# Side-chain swaps in a minibinder against Desulfococcus thioredoxin

Target, thioredoxin from Desulfococcus: MKTMDIASFEHHNKTIRQGITLIDYYVSWCSPCRVQATIIERVADDLKGKALIGRMNLDRHRRTAETLRIQSVPTLVVFIDGREVRRFIGLQPRETLTACLRAVIRSRNKAATV

Starting minibinder: GEEEKKKIIQLALNEINQKLWKIAEASPKKFKKLRKLLIEFLRENGMSEERLKELSEMDRVEFMVSISIIFLGIAEEVVNSEKIKKFVKEN

Backbone model:
Amino acid sequence: MKTMDIASFEHHNKTIRQGITLIDYYVSWCSPCRVQATIIERVADDLKGKALIGRMNLDRHRRTAETLRIQSVPTLVVFIDGREVRRFIGLQPRETLTACLRAVIRSRNKAATV
Amino acid sequence: GEEEKKKIIQLALNEINQKLWKIAEASPKKFKKLRKLLIEFLRENGMSEERLKELSEMDRVEFMVSISIIFLGIAEEVVNSEKIKKFVKEN
Repeated sequence: MKTMDIASFEHHNKTIRQGITLIDYYVSWCSPCRVQATIIERVADDLKGKALIGRMNLDRHRRTAETLRIQSVPTLVVFIDGREVRRFIGLQPRETLTACLRAVIRSRNKAATV
Repeated sequence: GEEEKKKIIQLALNEINQKLWKIAEASPKKFKKLRKLLIEFLRENGMSEERLKELSEMDRVEFMVSISIIFLGIAEEVVNSEKIKKFVKEN
């Protein structure tokens, strides 16, 4: 599965509105962000389309950074139906991100069966 | 307005959740203390003993994810909880 590039604040908000989404927020001059990008490609493979994995460059998207109070990069945020449920500050391993997303998928499925 | 209040509460919830996750990840001992607090908080807010038992049997990641999702539905109660605020400050 491929990660999605998010081009604007409007695109960001449309993307997170429904379902489970992980967004990796970065800037161009950020060495750990490049490592994170490679890791989230593996996370996207692990999830097999059950969650949307996206990336957003904040160089020219100050409104998004301000709205979400993103103060450092990389920052990764997990959304369910447009609402933040968890945030990761700094470089995160594949296993951490995959385990979190699998738990979110399982928890959402349980809510649907109640 | 109503929209601005919901945004303020959601931002405050996000900050609390971030701090709770940090505490849960710091050590097994800190996680056990946090779990005890959050189970009691949910009981005080009307969650059934059956569902509380299900939560208490989860591993750390699944528990914290489930809590984060539940808290979306009771965001104002979480944000205004003096017990949660005190716990976060002390840990």

All structures were modelled, and whether a swap strengthened, weakened or maintained binding was decided by computation rather than measurement.

## G73D

With G73D in helix 4, the binder was predicted to bind better than the starting design. Glycine had made no lasting contact, whereas aspartate formed a salt bridge with the target's R83. That charge pairing probably outweighed the loss of a hydrogen bond from binder S68 to the backbone of target V85. This variant became the reference, the design on which further swaps were made and judged.

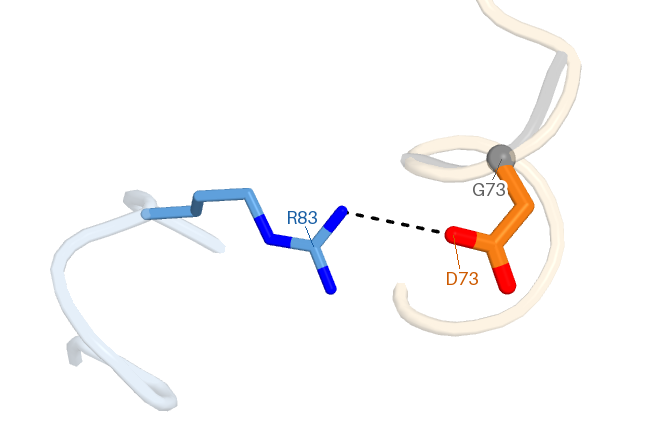
G73D beside target R83, with the old side chain gray, the new one orange and target residues blue, as in all close-ups. Only one of the repeated predictions is pictured each time, with dashes for its possible hydrogen bonds; the description keeps to bonds found in a majority of the models.

## L11Q and E62D

Swapping L11Q in helix 1 and E62D in helix 4 gave better predicted binding. Leucine had only rested against the target's R69; glutamine did so too and added a hydrogen bond, a natural fit for arginine's polar tip. At binder position 62, glutamate had paired with target R106 and K110, and the shorter aspartate retained only R106. The swaps' separate contributions were unresolved, and both entered the reference.

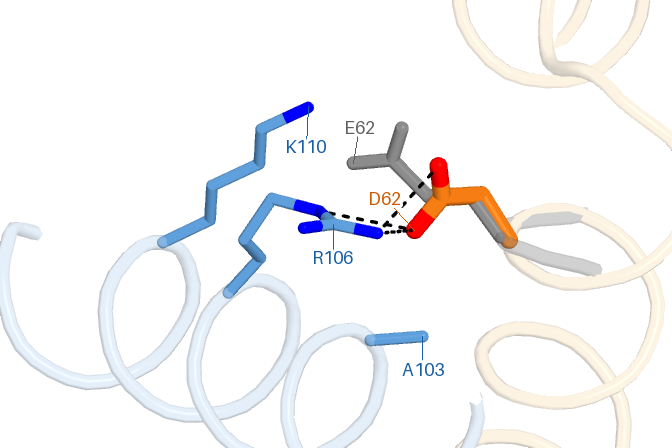
E62D with target A103, R106 and K110.

## W21L and I69F

The variant carrying W21L in helix 1 and I69F in helix 4 was predicted to bind far worse, and no reliable bound arrangement emerged. In the reference, the tryptophan lay against target R86 and the isoleucine against target I80 and V85. Removing a broad ring or crowding a hydrophobic patch could each have been responsible. Neither swap was kept.

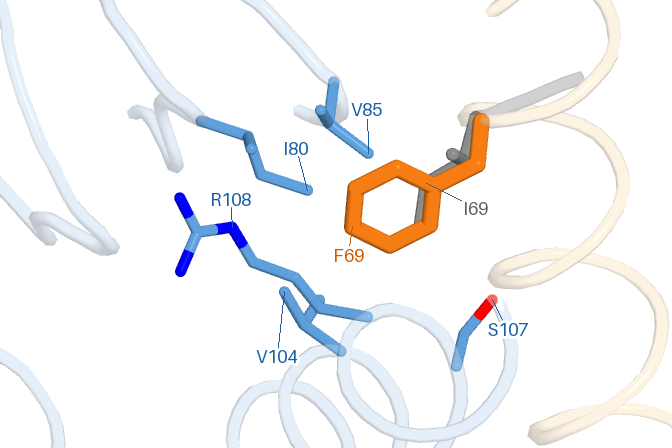
I69F laid onto the earlier design's pose, with target I80, V85, V104, S107 and R108.

## F41Y and L72F

Together, F41Y in helix 2 and L72F in helix 4 were predicted to improve binding. Position 41 stayed out of steady contact. Leucine 72 had met only the target's R83, but phenylalanine spread across I80, R83, E84 and V85. Hydrogen bonds also appeared from binder N17 and W21 to the target's V85 backbone, and from binder Q18 to target E84. The wider ring may have seated the binder more closely on this strand, though an indirect effect of Y41 could not be excluded. Both swaps were carried forward.

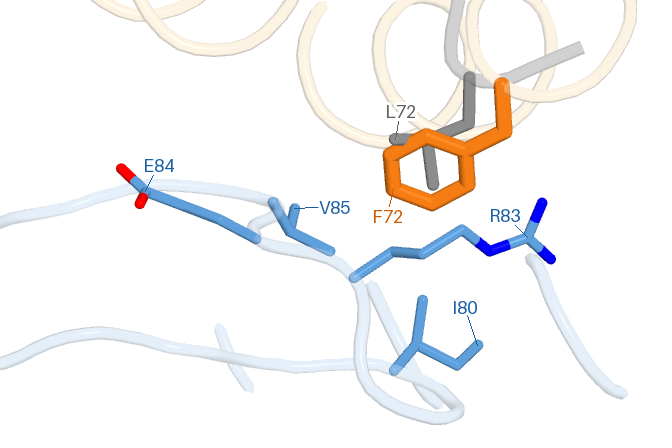
L72F with target I80, R83, E84 and V85.

## W21F and E54Q

Predicted binding was far worse with W21F and the helix 3 swap E54Q. Phenylalanine still lay against target R86, but lacked the ring NH through which tryptophan had bonded to the V85 backbone. Neutral glutamine gave up a salt bridge to target K110, and the hydrogen bonds of binder N17 and Q18 disappeared. Any of these losses could have mattered, and the reference stood.

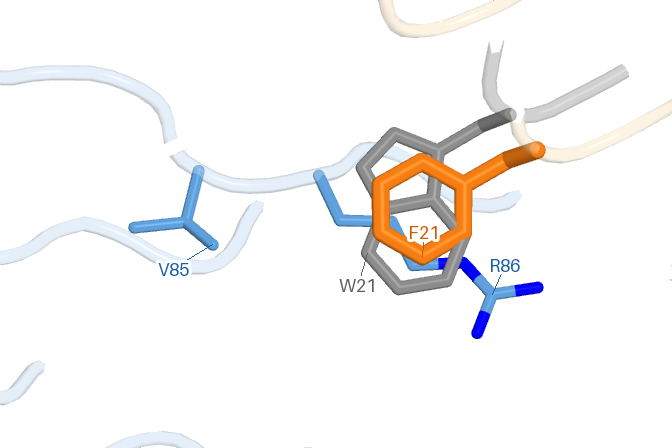
W21F with target V85 and R86.

## G1N

G1N, at the binder's N-terminus, left predicted binding about the same. Neither glycine nor asparagine engaged the target consistently, which presumably explained the indifference. The swap was not adopted.

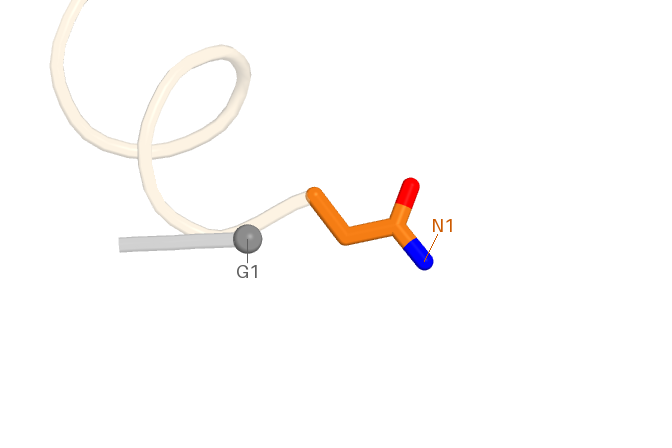
G1N, with no target residue near enough to draw.

## M58D and V61W

Combining M58D in a loop with V61W in helix 4 produced a variant predicted to bind far worse. Methionine had grazed target K110, and aspartate formed a salt bridge with it. Valine had skimmed target A99, C100 and A103, and tryptophan pressed against A99 and C100. The bridge from binder D73 to target R83, absent in the reference model, returned, while binder Q18 lost its bond to E84.

These mostly favorable-looking contacts did not explain the result, although the bulky ring may have shifted the binder. Both swaps were dropped.

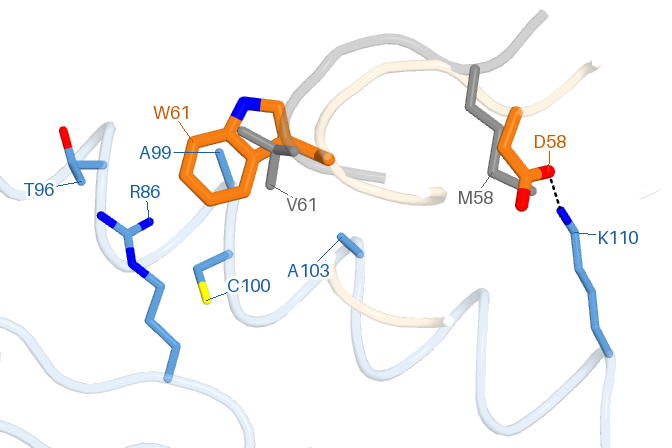
V61W and M58D with target R86, T96, A99, C100, A103 and K110.

## E15K and D62E

E15K in helix 1, paired with the reversal D62E, was predicted to bind worse. Glutamate 15 had formed a salt bridge with target R69; lysine put a positive charge there instead, and binder Q11 no longer leaned on that arginine. Either acid at position 62 paired with target R106, and binder S66 gained a hydrogen bond to target S107. Repulsion near R69 seemed the likelier cause, though it was not isolated. The reference was retained.

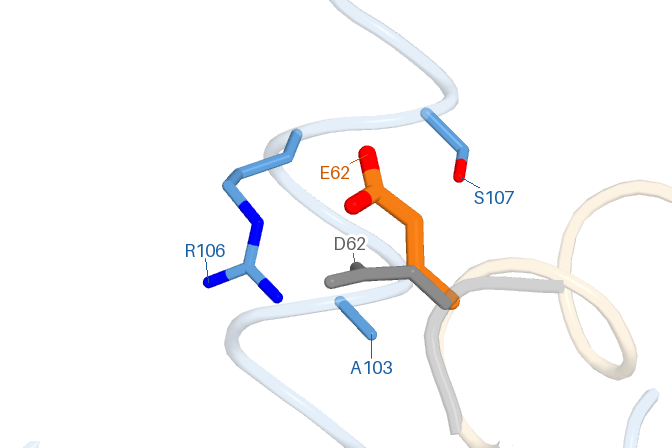
D62E with target A103, R106 and S107.

## E82K

The binder's helix 6 swap E82K made little difference to predicted binding. Neither side chain had a persistent target partner, so even reversing the charge was apparently tolerated. Glutamate stayed.

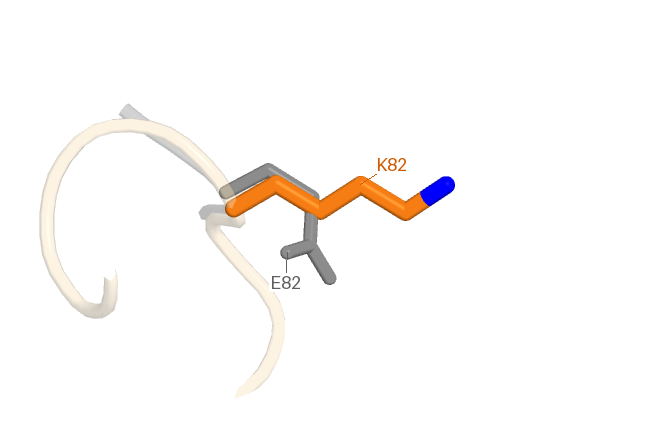
E82K, with no target residue within drawing range.

## E25D

Shortening an acid in helix 1, E25D, gave a variant predicted to bind better. Both glutamate and aspartate formed a salt bridge with target R86, so the contacts alone did not account for the gain. Aspartate has one fewer rotatable bond and may have paid a smaller price for being held in place. This variant became the reference.

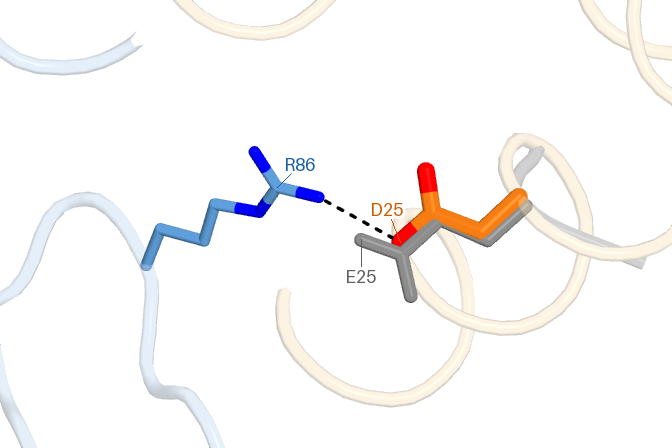
E25D with target R86.

## Q18M and F72L

With Q18M in helix 1 and the reversal F72L, the binder was predicted to bind worse. Methionine preserved glutamine's contact with target R87 but not its hydrogen bond to E84. Leucine again reached only target R83, and binder N17 and W21 lost their bonds to the V85 backbone.

Binder N14 bonded to target E84, D73 paired with R83, and R60 was no longer near the like charge of R86, but these changes evidently did not compensate. The pattern supported a role for the ring at 72 without separating it from Q18M. Neither swap was kept.

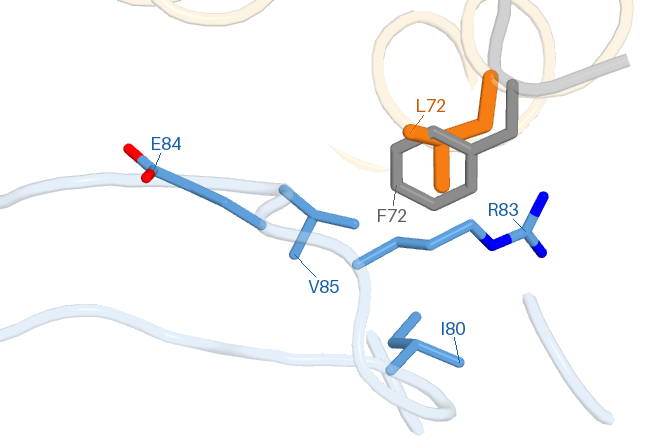
F72L with target I80, R83, E84 and V85.

## Q10R and S66T

Predicted binding held roughly level after Q10R in helix 1 and S66T in helix 4. Glutamine had brushed target R83; arginine lay more fully against it but brought a like charge, effects that perhaps cancelled. Threonine, like serine, made only glancing contact with target S107. The reference was unchanged.

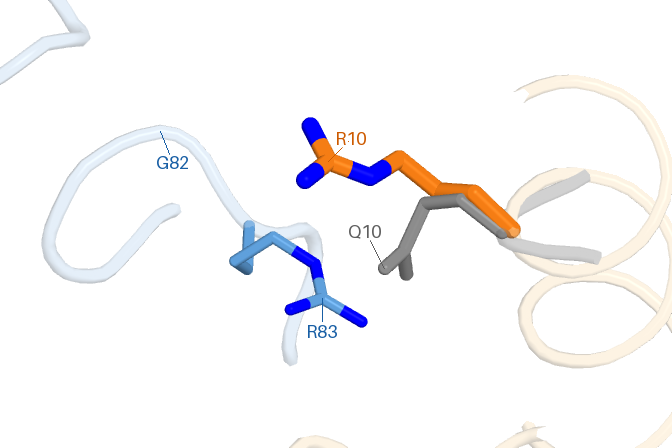
Q10R with target G82 and R83.

## Q10R and W21Y

When Q10R was paired with W21Y, the variant was predicted to bind far worse. This time arginine 10 found no steady partner. Tyrosine kept the contact with target R86, but its hydroxyl did not replace tryptophan's bond to the V85 backbone. Binder N17 and Q18 lost their hydrogen bonds and V65 left target V85, although binder Q11 bonded to R69 and D73 to R83. Since Q10R had been tolerated alongside S66T, suspicion fell mainly on W21Y. Both were discarded.

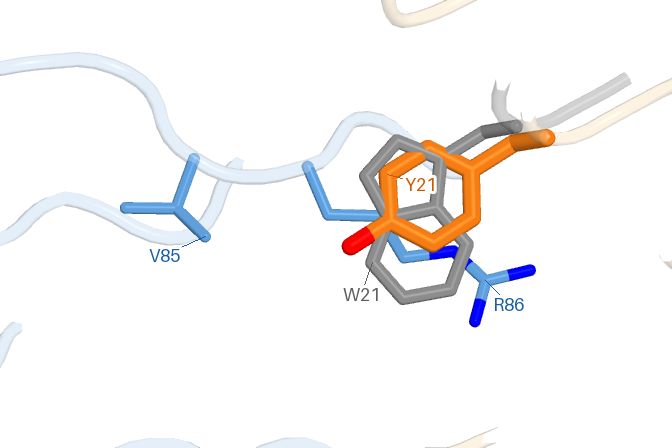
W21Y with target V85 and R86.

## N14A

Trimming a helix 1 side chain with N14A led to worse predicted binding. Asparagine had nestled against target E84, which alanine scarcely reached. The lost surface contact was the probable cause, and asparagine remained.

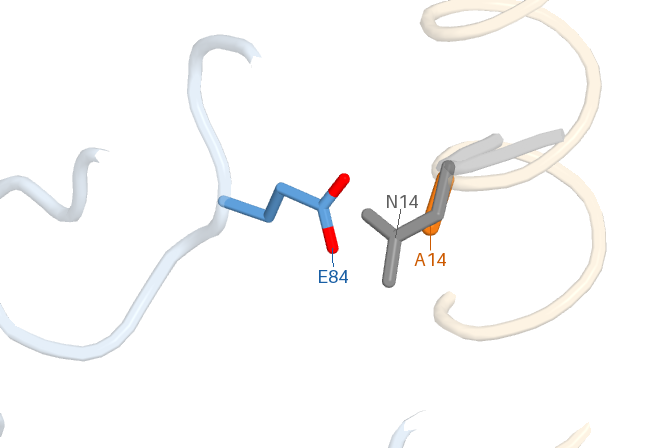
N14A with target E84.

## W21K

On its own, W21K was predicted to make binding far worse, and the complex could not be modelled with confidence. A flexible lysine could hardly reproduce the flat ring that had covered target R86 and bonded to the V85 backbone, and its charge may have repelled that arginine. This isolated swap strengthened the case for tryptophan, which was retained.

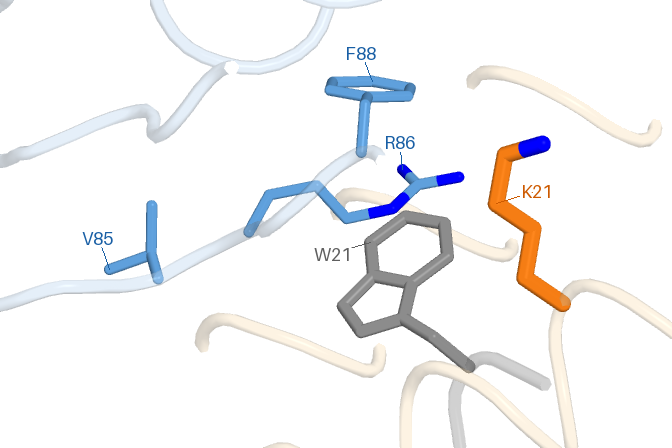
W21K with target V85, R86 and F88.

## Q11L and S68L

The reversal Q11L, combined with S68L in helix 4, was predicted to bind worse. Leucine 11 made lighter contact with target R69 than glutamine had. Serine 68 had sat against target V85 and bonded to its backbone, whereas leucine had no hydroxyl and only grazed it. Binder N17 and V65 also lost their hold on V85. A small polar residue seemed to suit this strand edge, though either swap could have contributed. Both were set aside.

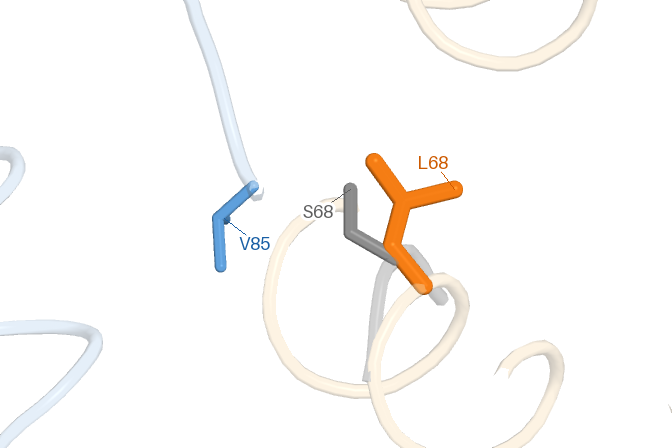
S68L with target V85.

## Q18E and V65W

Far worse binding was predicted for Q18E together with V65W in helix 4, and no dependable placement on the target was found. Glutamine had bonded to target E84 and touched R87; valine had fitted among target V85, A103 and V104. Glutamate might have repelled E84, and tryptophan might have overfilled the valine's space. The reference stayed as it was.

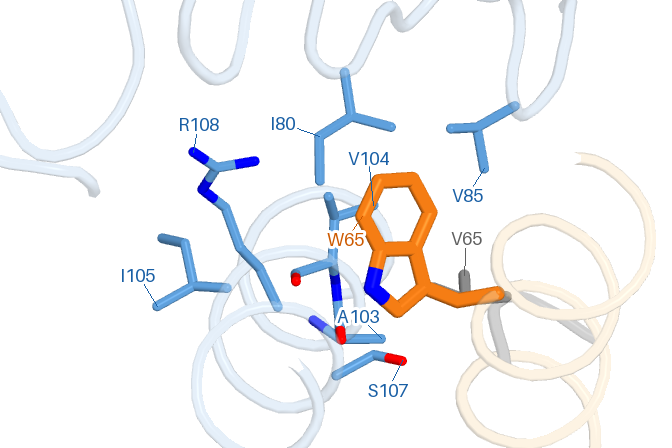
V65W laid onto the earlier design's pose, with target I80, V85, A103, V104, I105, S107 and R108.

## N14Y and I69L

The N14Y and I69L variant was predicted to bind worse. Tyrosine extended asparagine's contact with target E84 to R83 and bonded to the E84 backbone. Leucine, like isoleucine, touched target I80. However, binder V65 parted from target V85, and F72 from I80. Either new shape may have disturbed the hydrophobic fit of helix 4, and neither was adopted.

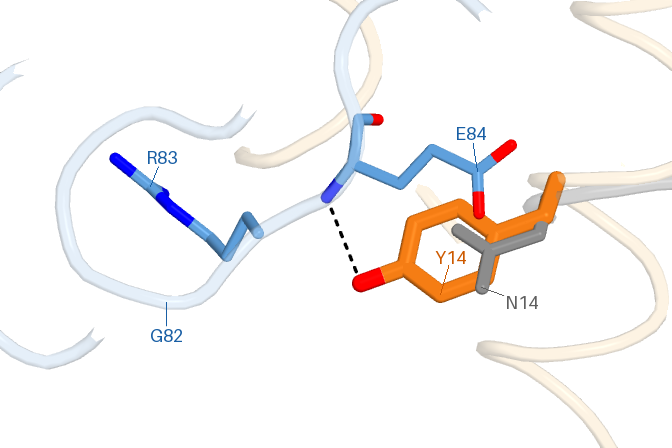
N14Y with target G82, R83 and E84.

## The resulting design

The best design was the reference established by E25D, which also carried L11Q, F41Y, E62D, L72F and G73D. It was predicted to bind far better than the starting minibinder, with a confidently modelled interface.

Final sequence: GEEEKKKIIQQALNEINQKLWKIADASPKKFKKLRKLLIEYLRENGMSEERLKELSEMDRVDFMVSISIIFFDIAEEVVNSEKIKKFVKEN

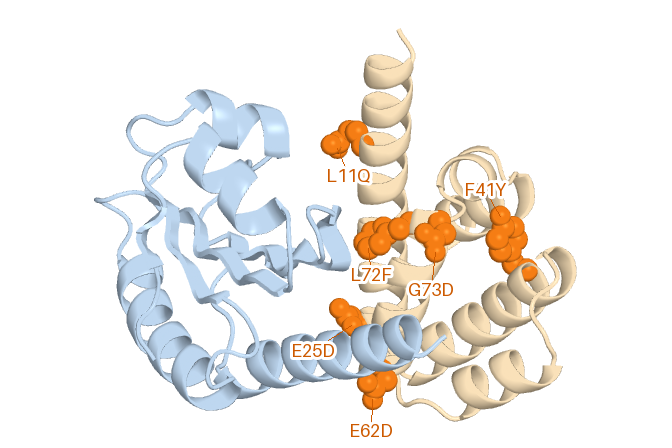
The whole final complex, with the target pale blue, the binder pale orange and side chains that differ from the start as orange spheres.

## What this target wants from a binder

The predictions favored binder helices 1 and 4 meeting along the target strand around E84 and V85. Tryptophan at binder position 21 stood out, covering target R86 while donating a hydrogen bond to the V85 backbone; every variant without it fared far worse. Polar N17, Q18 and S68 supplied further hydrogen bonds to the strand, and N14 added surface contact. Hydrophobic contact was best served by compact V65 and I69 beside a broad ring at 72.

Around this center, the models favored acids facing target arginines: binder E15 at R69, D25 at R86 and D62 at R106, with polar Q11 also beside R69. D73 helped when introduced, although its bridge to R83 was intermittent and absent from the final model.

The predictions argued against replacing W21 or trimming N14. Less certainly, because the swaps came in pairs, they disfavored a positive charge at 15, loss of the amide at 18, and bulkier side chains at 61, 65, 68 or 69. Additional contacts did not guarantee better predicted binding, particularly when existing ones along the strand were lost.